# Interface mutations in a minibinder against an Hpt domain-containing protein

The starting design is a helical, 70-residue minibinder that sits against a mostly helical face of its target, an Hpt domain-containing protein from Burkholderiales. All structures and effects on binding described here are computed, not measured.

Target sequence: MSVPSPTSPPTAQLDAEALARLRELDPKGENQLIDRVLRAFESSALRLLPQLEAARASGDRAGVRHVAHTLKSSSASIGALALSQHCAKVEGLIRENSSEDLQAPLSALVAELDAVRAAIRTMLEPR

Starting design: MSIKEKIKEVLKEKANYDDELEEAVNIAMSPKMEYEKAKELVIIFAKISAPGGYVEEAVKEIEEIFEEFS

Binder helix 3 forms the center of the interface. Its Leu41, Ile44, Phe45 and Ile48 cover a largely nonpolar strip that includes target Leu25, Leu33, Val37 and Ala40. On one flank, binder Ile27 in helix 2 meets target Asn31 and Arg36. On the other, binder Gly52 and Glu56 in helix 4 hydrogen-bond to target Thr70 and His69, respectively. Each variant is compared with its parent sequence, the best binder so far.

## The rim near target Asn31 and Arg36

When glutamate in place of Asn16 and tyrosine in place of Met33 are introduced, predicted binding declines. Glu16 adds a salt bridge to target Arg47 and Tyr33 hydrogen-bonds to target Asn31, but binder Lys37 loses its bond to the backbone of target Glu24. Neither mutation can be singled out.

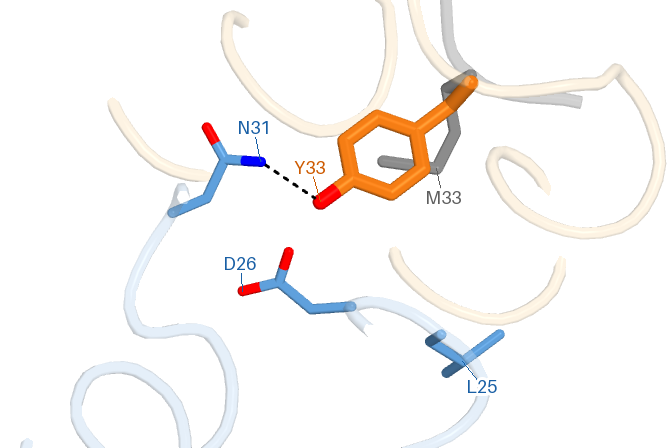
Tyrosine (orange) in place of Met33 (gray), with target Leu25, Asp26 and Asn31 in blue. Only one of the repeated predictions is pictured each time, with dashes for its possible hydrogen bonds; the text follows the consensus of the predictions, so the two can differ.

Phenylalanine in place of Glu23 is predicted to weaken binding. The ring rests against target Arg36, which the glutamate only grazes, but removing a negative charge beside that arginine may cost more than the packing returns.

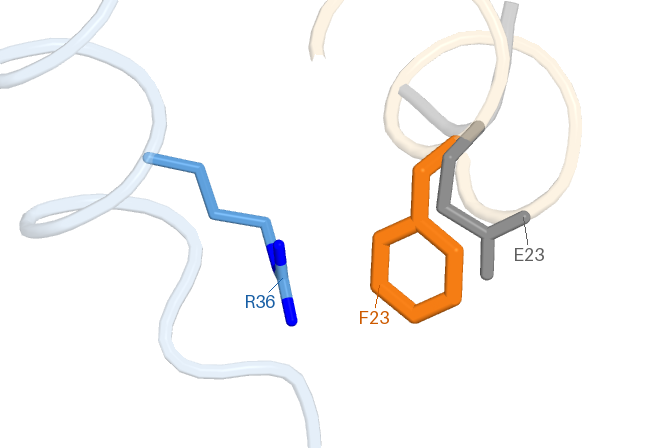
Phenylalanine in place of Glu23, with target Arg36.

The variant with methionine in place of Ile27 and proline in place of Gly53 is predicted to engage the target more strongly than its parent. Met27 keeps target Asn31 but gives up Arg36, while Pro53 reaches target His66, where glycine has no lasting contact. Proline may also steady the start of helix 4. Both mutations carry forward, their separate effects unknown.

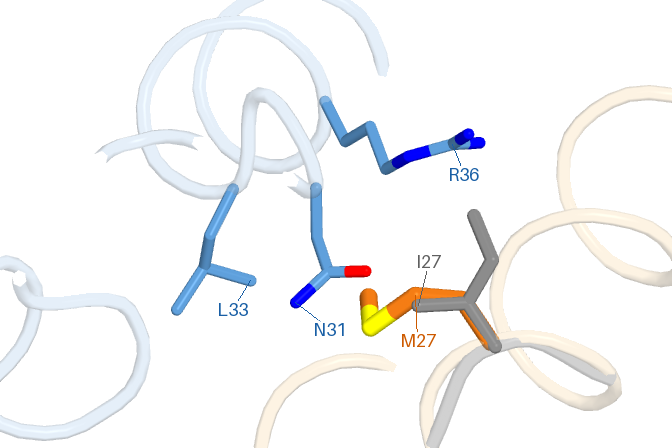
Methionine in place of Ile27, with target Asn31, Leu33 and Arg36.

## The junction of binder helices 3 and 4

With tryptophan in place of Phe45, asparagine in place of Lys47, arginine in place of Ile48 and histidine in place of Gly52, predicted binding falls sharply. The binder can no longer be placed reliably. In the parent, Phe45 and Ile48 both lie against target Ala40, so added bulk and charge there plausibly disrupt the center.

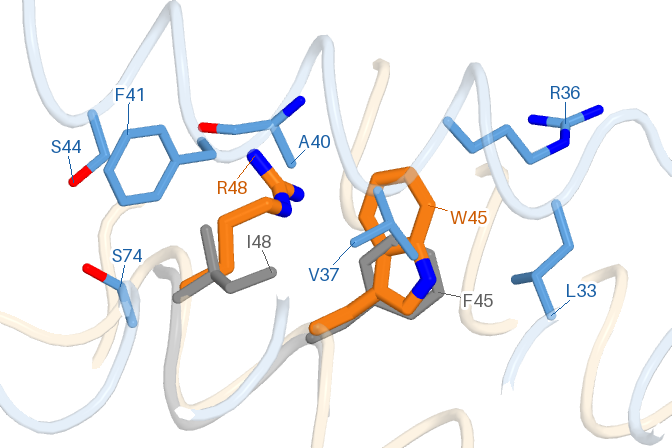
Arginine in place of Ile48 and tryptophan in place of Phe45, overlaid on the parent's pose near target Val37, Ala40 and Ser74.

Glutamate in place of Ser49 is predicted to leave binding about unchanged, and is not kept. It forms a salt bridge to target Arg47 that serine lacks, but the cost of shedding water from both charges may offset their attraction.

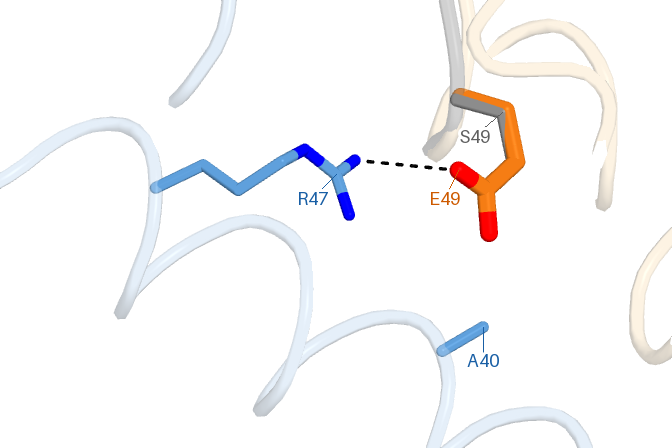
Glutamate in place of Ser49, with target Ala40 and Arg47.

The variant with isoleucine in place of Val55 is expected to bind more strongly and becomes the parent sequence. Valine only brushes target His69 and Ser73, whereas isoleucine sits against both, suggesting that its extra carbon fills a small gap.

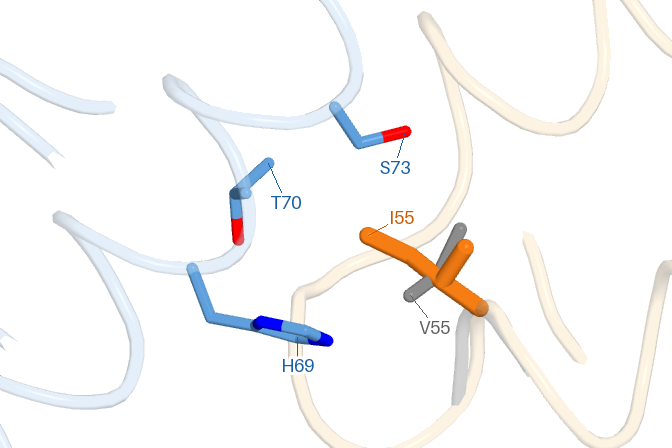
Isoleucine in place of Val55, with target His69, Thr70 and Ser73.

## The patch around target Val37 and Ala40

When phenylalanine in place of Glu20, glutamate in place of both Gly52 and Pro53, and valine in place of Ile55 are introduced, modelled binding declines steeply. The binder shifts, with position 20 trading a salt bridge to target Arg39 for the patch around target Val37, Ala40 and Phe41. All three mutated helix 4 positions lose their contacts.

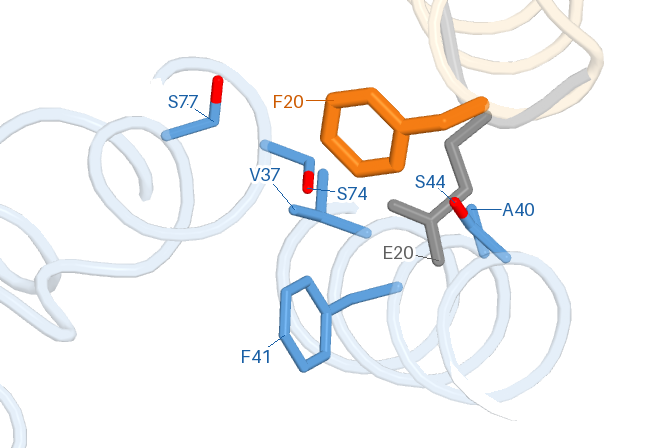
Phenylalanine in place of Glu20 near target Val37, Ala40 and Phe41, with the parent overlaid on the new pose.

Phenylalanine in place of both Glu20 and Ile48, lysine in place of Glu40 and glutamate in place of Ile44 are together predicted to weaken binding greatly. The binder docks differently: Phe20 again takes the central patch, Phe48 lies on target Ala76 and Ser77, and Glu44 replaces Glu40 as the partner of target Arg21. Phe20 may favor a competing pose, though it is never tested alone.

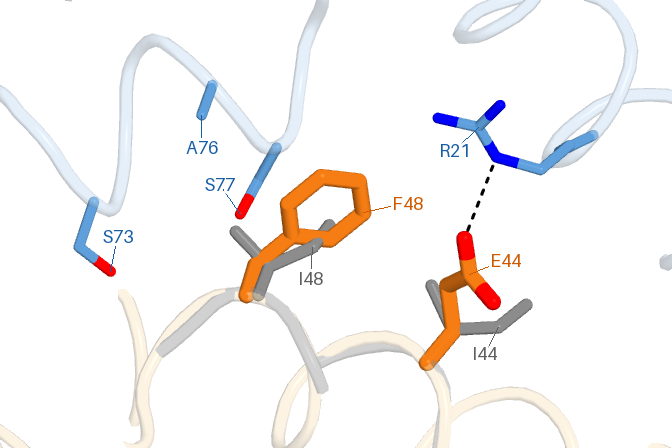
Phenylalanine in place of Ile48 and glutamate in place of Ile44 near target Arg21, Ala76 and Ser77, with the parent overlaid on the new pose.

The variant with tyrosine in place of Phe45 is predicted to engage the target less strongly. The ring stays on target Val37 and Ala40 but leaves Leu33 and Arg36, and binder Glu23 loses a salt bridge to that arginine. The added hydroxyl seems poorly accommodated in this parent.

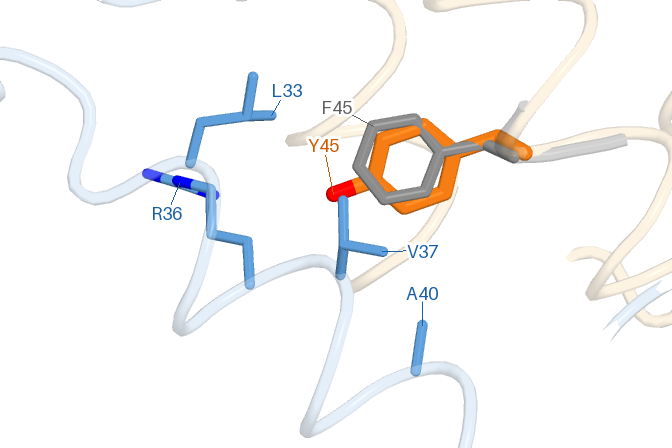
Tyrosine in place of Phe45, with target Leu33, Arg36, Val37 and Ala40.

With isoleucine in place of Met27, lysine in place of Tyr35, leucine in place of Ile44 and glutamate in place of Pro53, computed binding drops sharply. Leu44 gains packing against target Leu22, Val37 and Ser77, but Glu53 swaps packing on target His66 for a hydrogen bond, and binder Ile55 loses target His69. Position 35 has no persistent target contact, so any effect there may act through the binder's fold.

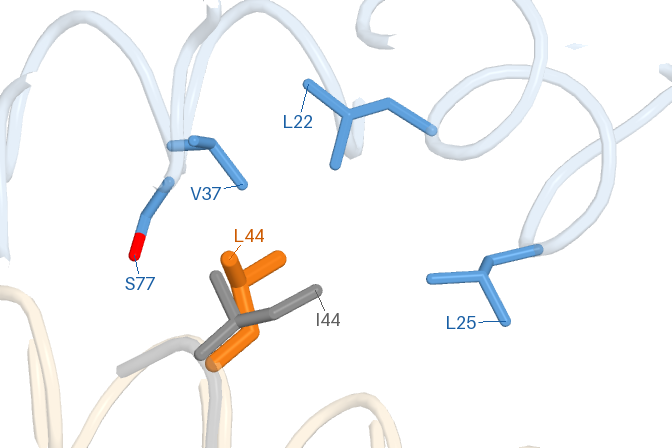
Leucine in place of Ile44, with target Leu22, Leu25, Val37 and Ser77.

Isoleucine in place of both Ala24 and Met27, tyrosine in place of Phe45 and glutamate in place of Ser49 are together predicted to strengthen binding. Ile24 presses against target Arg36, which alanine hardly reaches, and Ile27 adds target Leu33. Tyr45 now hydrogen-bonds to the backbone of target Arg36 and Val37, while Glu49 pairs with target Arg47. Since Tyr45 alone is unfavorable and Glu49 alone is neutral, the helix 2 mutations may create a setting that suits the hydroxyl. All four carry forward.

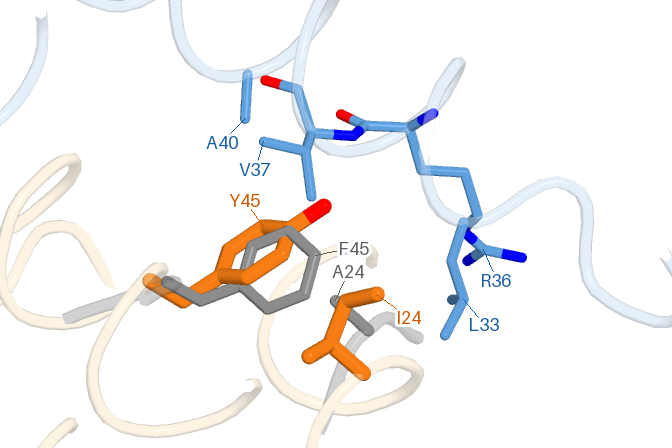
Tyrosine in place of Phe45 and isoleucine in place of Ala24, with target Leu33, Arg36, Val37 and Ala40.

## Binder helix 3 and its flanks

The variant with glutamine in place of Lys47 is predicted to bind about as strongly as the parent, which is retained. Glutamine turns lysine's glancing contact with target Ser77 into a hydrogen bond, perhaps merely replacing one to water.

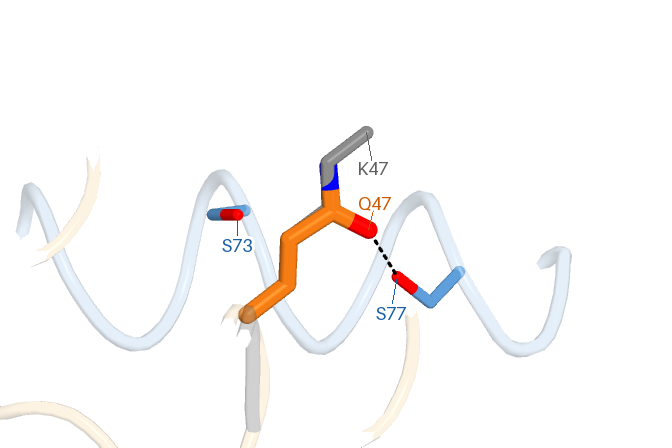
Glutamine in place of Lys47, with target Ser73 and Ser77.

When leucine in place of Lys37, glutamine in place of Ile48, histidine in place of Pro53 and lysine in place of Glu56 are introduced, predicted binding declines severely. No dependable docking emerges. The parent's hydrogen bonds to target Glu24 and His69, and its nonpolar contact with target Ala40, are plausibly all compromised.

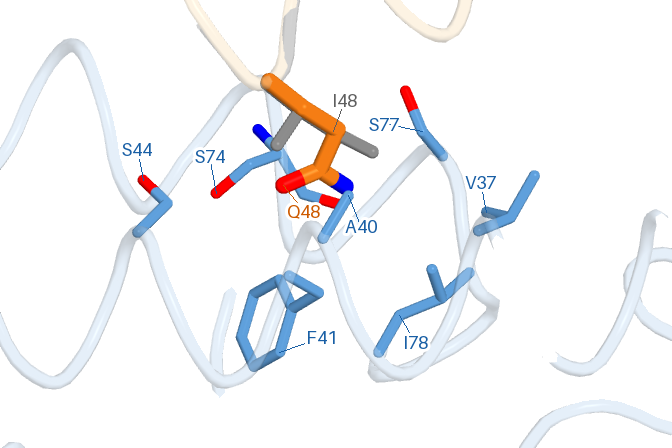
Glutamine in place of Ile48, overlaid on the parent's pose near target Ala40, Ser44 and Ser74.

Serine in place of Ile44 with tyrosine in place of Lys47 is predicted to weaken binding greatly. Tyr47 settles against target Ser73, but the small, polar Ser44 gives up target Val37. Lost nonpolar packing is a likely, though unisolated, cause.

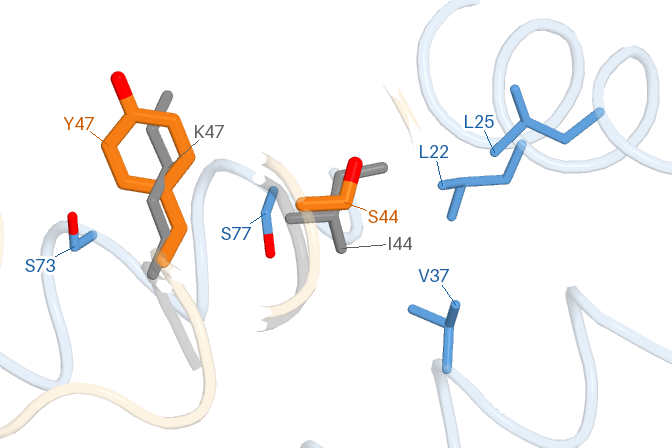
Tyrosine in place of Lys47 and serine in place of Ile44, with target Val37, Ser73 and Ser77.

The variant with isoleucine in place of Val42, phenylalanine in place of Tyr45, alanine in place of Glu49 and tyrosine in place of Pro51 is expected to bind far less strongly. Phe45 regains target Leu33, but the backbone hydrogen bonds and the salt bridge to target Arg47 disappear. Ile42 and Tyr51 contact the target little or not at all, and might instead strain the binder.

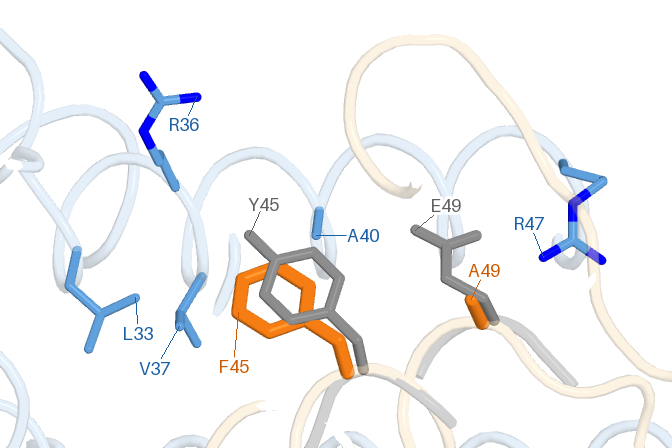
Phenylalanine in place of Tyr45 and alanine in place of Glu49, with target Arg36, Val37 and Arg47.

With phenylalanine in place of Glu20, aspartate in place of Glu22, leucine in place of Ile44 and valine in place of Ile55, modelled binding falls steeply. Phe20 forfeits a salt bridge to target Arg36, and Val55 withdraws from target His69 and Thr70. Position 22 stays off the interface, and the wider contacts of Leu44 apparently do not compensate.

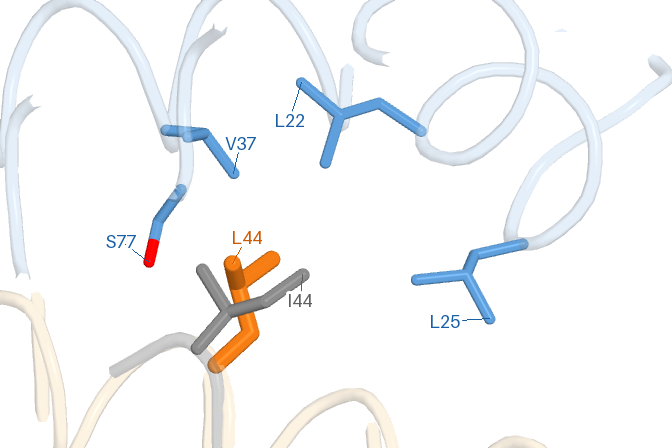
Leucine in place of Ile44, with target Leu22, Leu25, Val37 and Ser77.

## The whole interface

The best design carries Ile24, Tyr45, Glu49, Pro53 and Ile55, with Ile27 restored. It is predicted to bind far better than the starting design, through a confidently modelled interface.

Final design: MSIKEKIKEVLKEKANYDDELEEIVNIAMSPKMEYEKAKELVIIYAKIEAPGPYIEEAVKEIEEIFEEFS

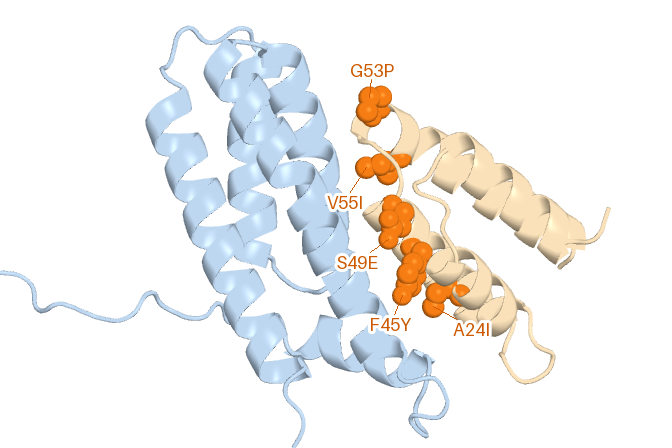
The final complex, with the target pale blue, the binder pale orange and side chains that differ from the start as orange spheres.

The predictions favor a nonpolar center, with binder Leu41, Ile44 and Ile48 and an aromatic ring at position 45 covering target Leu25, Leu33, Val37 and Ala40. Tyrosine is favored at 45 only alongside Ile24, Ile27 and Glu49. In binder helix 4, the clearest preference is isoleucine over valine at 55, accompanied by Gly52, Pro53 and Glu56 facing target His66, His69 and Thr70. Acidic residues near target Arg36 and Arg47 suit the rim, although an added salt bridge or hydrogen bond alone changes little.

The predictions disfavor phenylalanine in place of binder Glu23, as well as combinations that put phenylalanine at 20, polar or charged residues at 44 or 48, or larger residues at 52. Leucine at 44 appears only in much poorer variants despite its wider contacts, so extra contact alone is an unreliable guide to predicted binding.